Nanobody variants against a bacterial mRNA interferase

Target mRNA interferase: MRRGDVVLANLDPTIGVEIKKTRPVIVLSNDSINQLSQLVVVVPLTKNVAHLSPSHALIPKGIARLSFASKVVTEQIKAVDKRRLVKRLGSLPPGLLAEVERALKNTLAFP

Starting nanobody (numbered sequentially): QLQLVESGGGLVQPGGSLRLSCEASGSTFSNLYLAWYRQAPGKQRELVAWISNRGTTVYADSVKGRFTISRDNAKNTVYLQMNSLRPEDTAIYYCAAYDIKSPEGEDHWGKGTPVTVSS

All structures and effects on binding were predicted computationally, not measured.

1. Arg54Asp/Glu104Ala/Gly105Tyr was made in the starting nanobody. In CDR2, Arg54 formed a salt bridge with target Glu99 and lay against the like-charged Arg102, while the two CDR3 residues grazed the target loop around Ala50. The short version: likely much worse binding. No reliable pose emerged. An aspartate near Glu99 may have been repelled, but the substitutions were not tested separately.

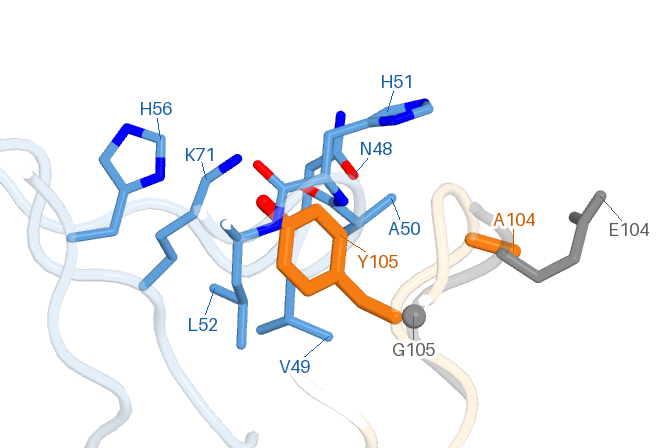
Gly105Tyr and Glu104Ala overlaid on the parent's pose near target Val49, Ala50 and His51, with old side chains gray, new ones orange and target residues blue. Throughout, dashed lines are the polar contacts of just the one model drawn; some don't hold up in repeat predictions, and the text doesn't count them.

2. Tyr33Trp/Thr56Asn/Ile100Leu changed one residue in each CDR. Tyr33 touched target Leu58, Thr56 met target Gly95 and Glu99, and Ile100 rested on target Leu52. As a result of these substitutions, much of the predicted affinity was lost. The complex could not be modelled with confidence; the reshaped hydrophobic side chains may have fitted the two leucines poorly.

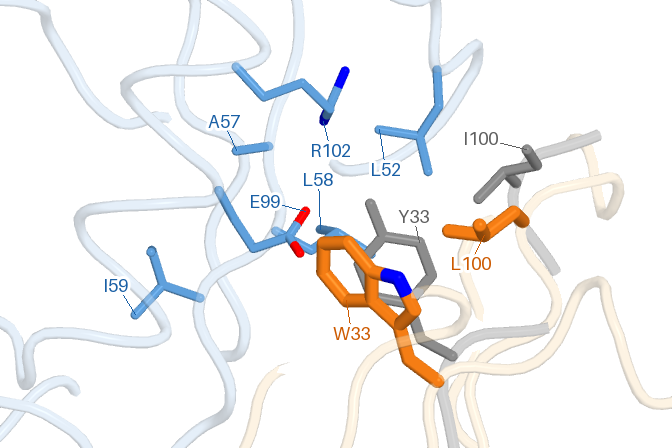
Tyr33Trp and Ile100Leu with target Leu52 and Leu58.

3. Thr56Asn alone replaced the CDR2 threonine that hydrogen-bonded to Glu99 on the target helix. Modelled affinity was preserved. Asn56 kept that bond and the Gly95 contact, suggesting that the loss in design 2 involved the other substitutions. The starting nanobody remained the parent.

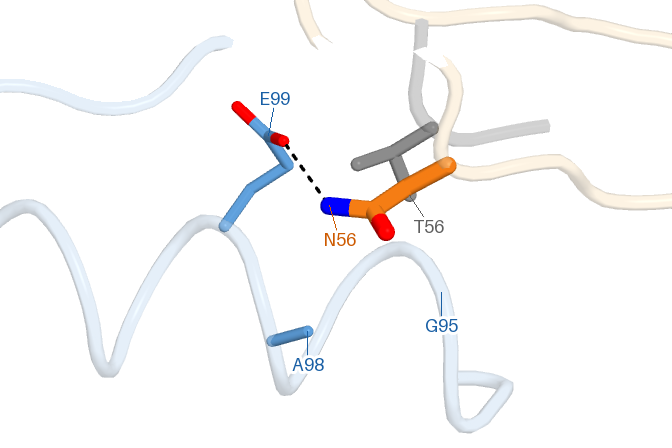
Thr56Asn beside target Gly95, Ala98 and Glu99.

4. Trp50Phe shrank a CDR2 ring that sat against target Pro60 and Leu96. Binding was predicted to be far better, and this design became the parent. Phe50 kept both contacts, framework Tyr37 gained packing against target Lys61, and binder Ser102 formed a backbone hydrogen bond with target His51. The smaller ring probably let the surfaces settle closer together.

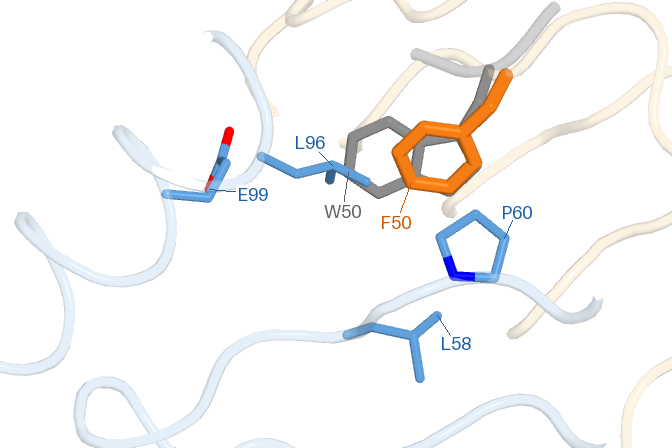
Trp50Phe among target Leu58, Pro60 and Leu96.

5. Arg54Ala/Tyr98Met/Ser102Arg altered the arginine beside target Glu99 and Arg102, the serine bonded to target His51, and a CDR3 tyrosine that touched target Val49, Leu52 and Leu58 and hydrogen-bonded to the Val49 backbone. In short, binding was likely much worse. Without a dependable pose, the loss could not be traced to any one substitution.

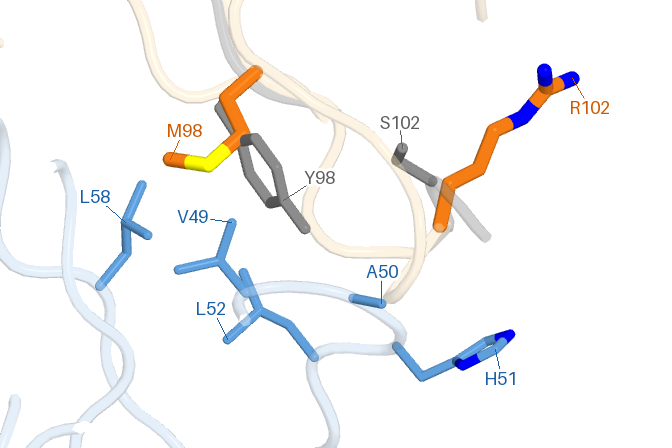
Tyr98Met and Ser102Arg overlaid on the parent's pose near target Val49, His51 and Leu58.

6. Ser52Asn/Thr56Arg/Glu104Val replaced two CDR2 hydrogen-bond partners of target Glu99 and a CDR3 residue that brushed target Ala50. Predicted affinity was neither gained nor lost. Asn52 kept its hydrogen bond, Arg56 made a salt bridge to Glu99, and Val104 stayed peripheral. The glutamate seemed to accept neutral and charged donors alike.

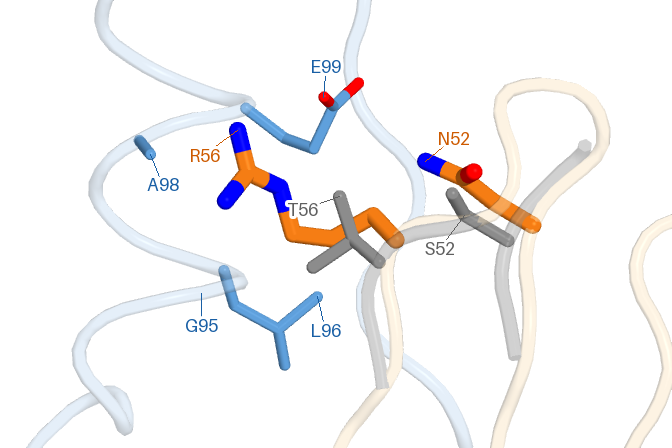
Thr56Arg and Ser52Asn beside target Gly95 and Glu99.

7. Tyr98Leu removed the ring lying against target Val49, Leu52 and Leu58, along with its hydroxyl. The binder's computed affinity held steady. Leu98 still touched Val49 and Leu58 but lacked the Leu52 contact and the hydrogen bond to Val49, so aliphatic packing appeared sufficient here.

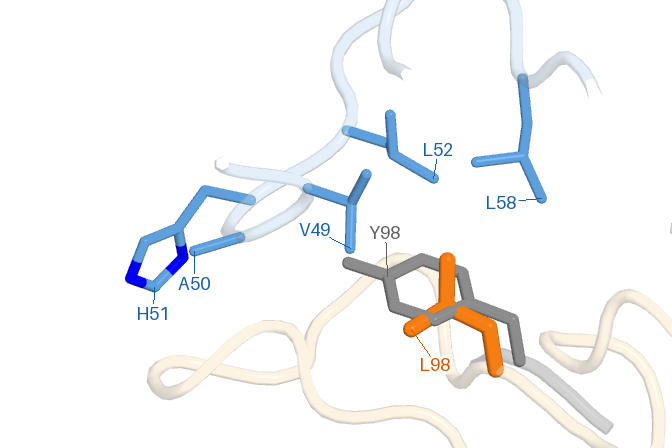
Tyr98Leu with target Val49, Leu52 and Leu58.

8. Thr56Arg/Val58Leu/Tyr98Lys changed the threonine at target Glu99, a CDR2 valine on target Pro93 and Leu96, and the tyrosine at target Val49, Leu52 and Leu58. Binding was likely to be far poorer, and no trustworthy pose was obtained. Since Arg56 had been tolerated in design 6, plausible causes were a lysine charge among hydrophobic residues or added bulk at binder position 58.

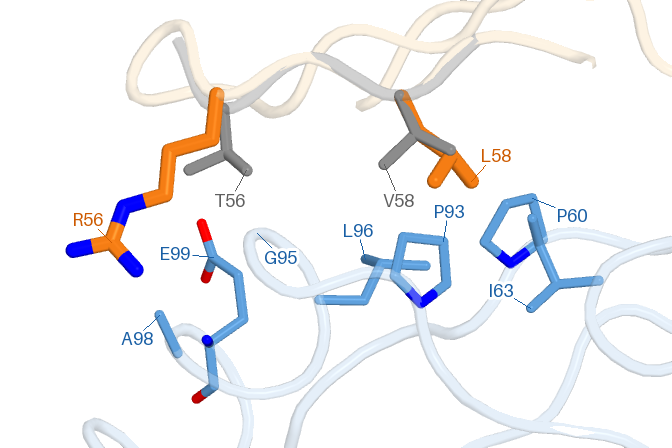
Val58Leu and Thr56Arg overlaid on the parent's pose near target Pro93, Leu96 and Glu99.

9. Tyr98Val put a short, branched side chain where the tyrosine met target Val49, Leu52 and Leu58. The short version: likely better binding, and the substitution was carried forward. Val98 contacted Val49 and Leu58, as leucine had, but binder Tyr33 now also reached target Leu52. The compact valine may have left room for its neighbours to pack better.

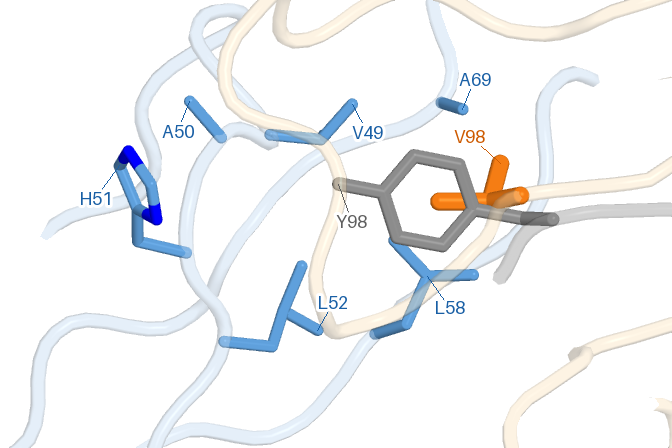
Tyr98Val among target Val49, Leu52 and Leu58.

10. Ile100Gly/Pro103Ala/Gly105Lys reworked CDR3. Ile100 had packed against target Leu52 and bonded to its backbone, while the other two only skimmed the same target loop. Predicted affinity was gained, making this design the parent. Gly100 kept the backbone bond, and Ala103 remained marginal. Lys105 lay against target Asn48 and made a backbone hydrogen bond with target Val49, and binder Asp107 reached target Ala69. CDR3 may have followed the target loop more closely, though no single substitution could be credited.

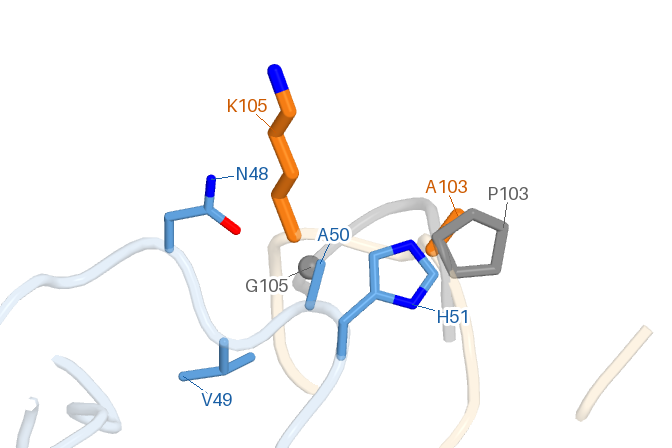
Gly105Lys and Pro103Ala along target Asn48 to His51.

11. Glu104Phe replaced a CDR3 acid that made only glancing contact with target Val49 and Ala50. Modelled affinity was preserved. Phe104 was no more engaged than the glutamate, presumably because this position lay at the edge of the interface.

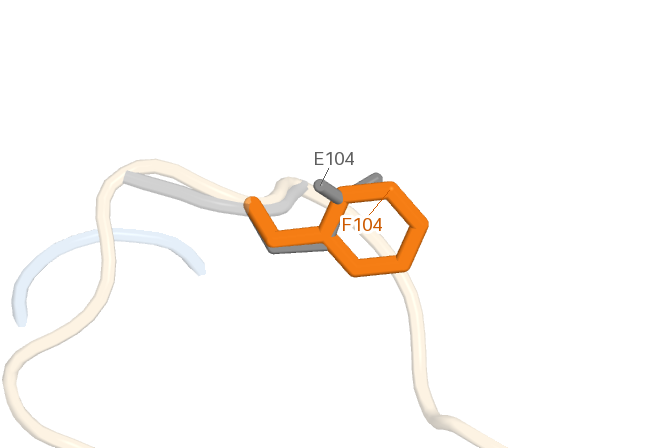
Glu104Phe, with no target residue near enough to be drawn.

12. Ala103Glu/Lys105Gly/Asp107Glu changed an alanine grazing target Ala50 and His51, the lysine at target Asn48 and Val49, and the aspartate on target Ala69. Binding was likely to be comparable. Glu103 now packed against His51, while positions 105 and 107 largely disengaged. Either the new contact compensated, or the lost ones had contributed little.

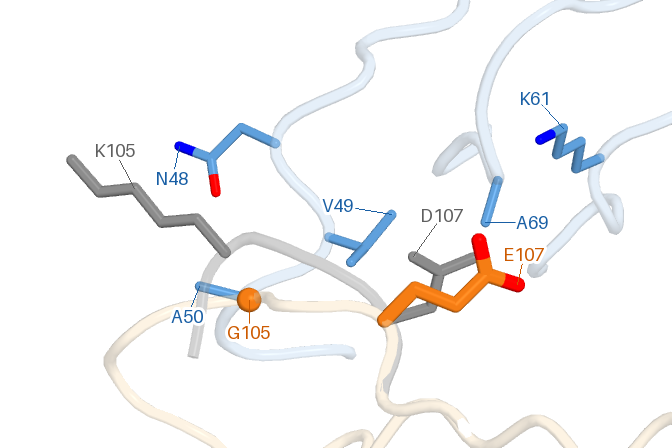
Lys105Gly and Asp107Glu with target Asn48, Val49, Lys61 and Ala69.

13. Arg54Asn removed a CDR2 charge that, in this parent, lay against target Arg102 without a salt bridge to Glu99. In short, there was likely no change in binding. Asn54 scarcely reached either residue, and binder Ser52 lost its hydrogen bond to Glu99. Relief of charge repulsion may have offset the lost contacts.

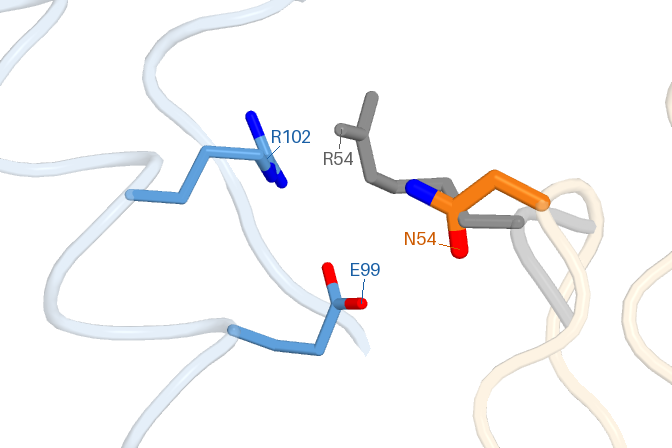
Arg54Asn near target Glu99 and Arg102.

14. Val58Trp enlarged the CDR2 side chain resting on target Pro93 and Leu96. As a result, predicted affinity was lost. Trp58 touched target Ile63 and Pro93 but not Leu96. Framework Leu47 gained contact with target Pro60, while binder Ser52 lost its bond to target Glu99. The bulky ring probably shifted CDR2 against the helix.

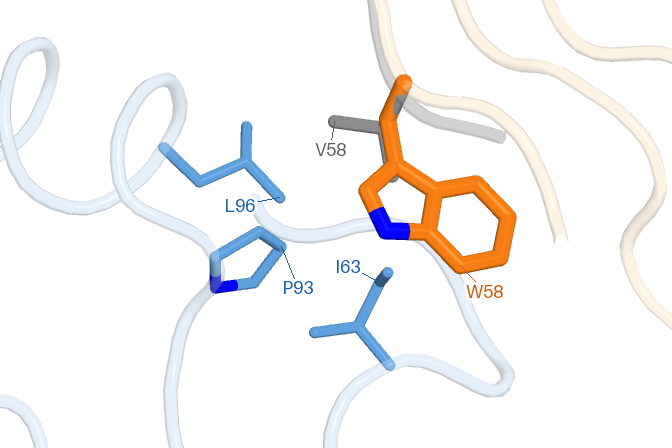
Val58Trp with target Ile63, Pro93 and Leu96.

15. Phe50Trp restored the starting residue where phenylalanine now touched target Leu58, Pro60 and Leu96. The binder's modelled affinity slipped. Trp50 lost the Leu58 contact and, as in design 14, binder Leu47 met Pro60 while Ser52 let go of target Glu99. Together with design 4, this suggested that tryptophan was too large for the site.

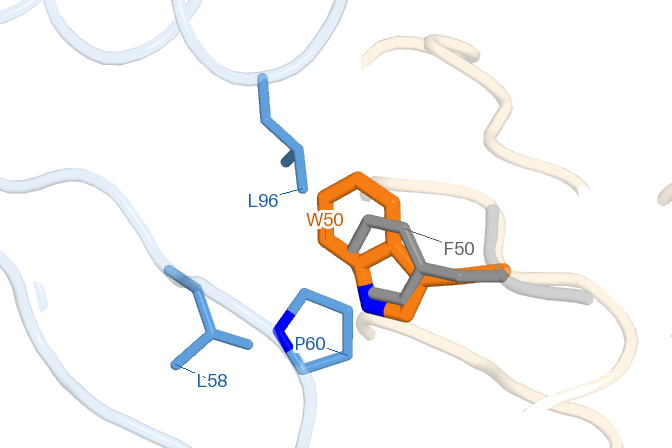
Phe50Trp among target Leu58, Pro60 and Leu96.

16. Lys101Gly removed the side chain of a CDR3 residue that only brushed target His51 and Leu52. Binding was expected to be comparable. Gly101 grazed His51, and binder Asp107 lost its packing against target Ala69. Neither the lysine nor that contact seemed to matter much.

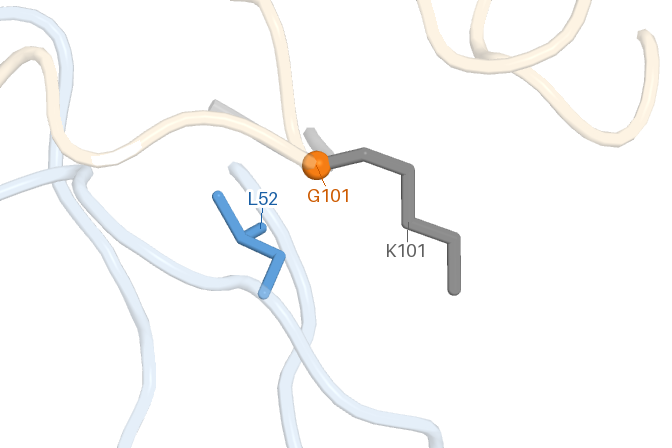
Lys101Gly near target Leu52.

17. Thr56His/Ser102Met/Lys105Phe replaced the threonine at target Gly95 and Glu99 and two CDR3 residues whose backbones bonded to target His51 and Val49. The short version: likely much worse binding. His56 kept a hydrogen bond to Glu99, but both backbone bonds disappeared. Binder Phe50, Ser52 and Val98 also lost their contacts with target Leu58, Glu99 and Val49, respectively. The loss probably reflected this broad loosening, which could not be assigned to one substitution.

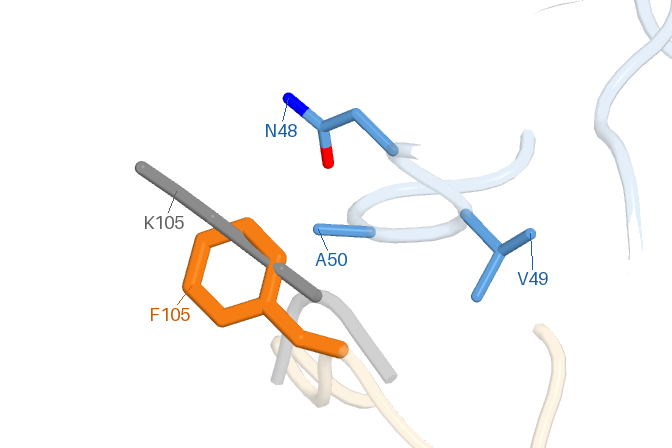
Lys105Phe beside target Asn48, Val49 and Ala50.

18. Gly100Leu/Ser102His/Ala103Val enlarged two CDR3 residues that paired with the backbone of target Leu52 and His51, plus a lightly engaged alanine. Computed affinity was lost. The nanobody took a different pose without those backbone bonds, with Leu100 against target Pro54 and Arg102, and His102 and Val103 hardly in contact. The combined bulk may have prevented the two loops from pairing.

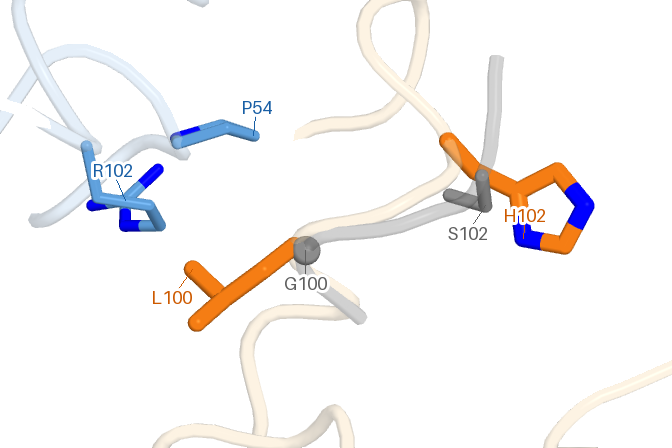
Gly100Leu and Ser102His near target Pro54 and Arg102, with the parent overlaid on the variant's pose.

Design 10 ranked best overall and was predicted to bind far better than the starting nanobody, with a confidently modelled interface. It carried Trp50Phe/Tyr98Val/Ile100Gly/Pro103Ala/Gly105Lys.

Its sequence: QLQLVESGGGLVQPGGSLRLSCEASGSTFSNLYLAWYRQAPGKQRELVAFISNRGTTVYADSVKGRFTISRDNAKNTVYLQMNSLRPEDTAIYYCAAVDGKSAEKEDHWGKGTPVTVSS

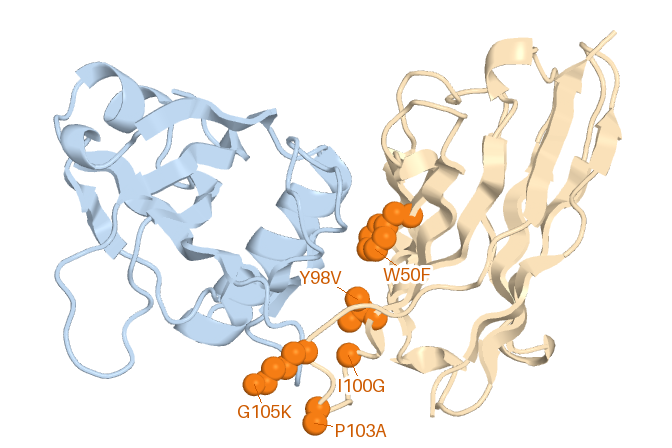
The whole final complex, with the target pale blue, the binder pale orange and side chains that differ from the start as orange spheres.

The predictions favored hydrophobic side chains of moderate size at the centre of the interface: phenylalanine at binder position 50 against target Leu58, Pro60 and Leu96, valine at 98 against target Val49 and Leu58, and valine at 58 against target Pro93 and Leu96. Binder Tyr33, Tyr37 and Leu47 completed this surface. Target Glu99 was served by hydrogen-bond donors at binder positions 52 and 56, where a salt bridge brought no evident advantage.

In CDR3, the predictions favored backbone pairing with target Leu52 and His51, made by the small residues Gly100 and Ser102. Binder Lys105 added a bond to target Val49, though one comparable design did without it, and positions 101 and 104 tolerated very different side chains. The models argued against tryptophan at binder position 50 or 58. Less certainly, because these appeared only in combinations, they also disfavored tryptophan at 33, aspartate at 54, lysine at 98 and large side chains at 102.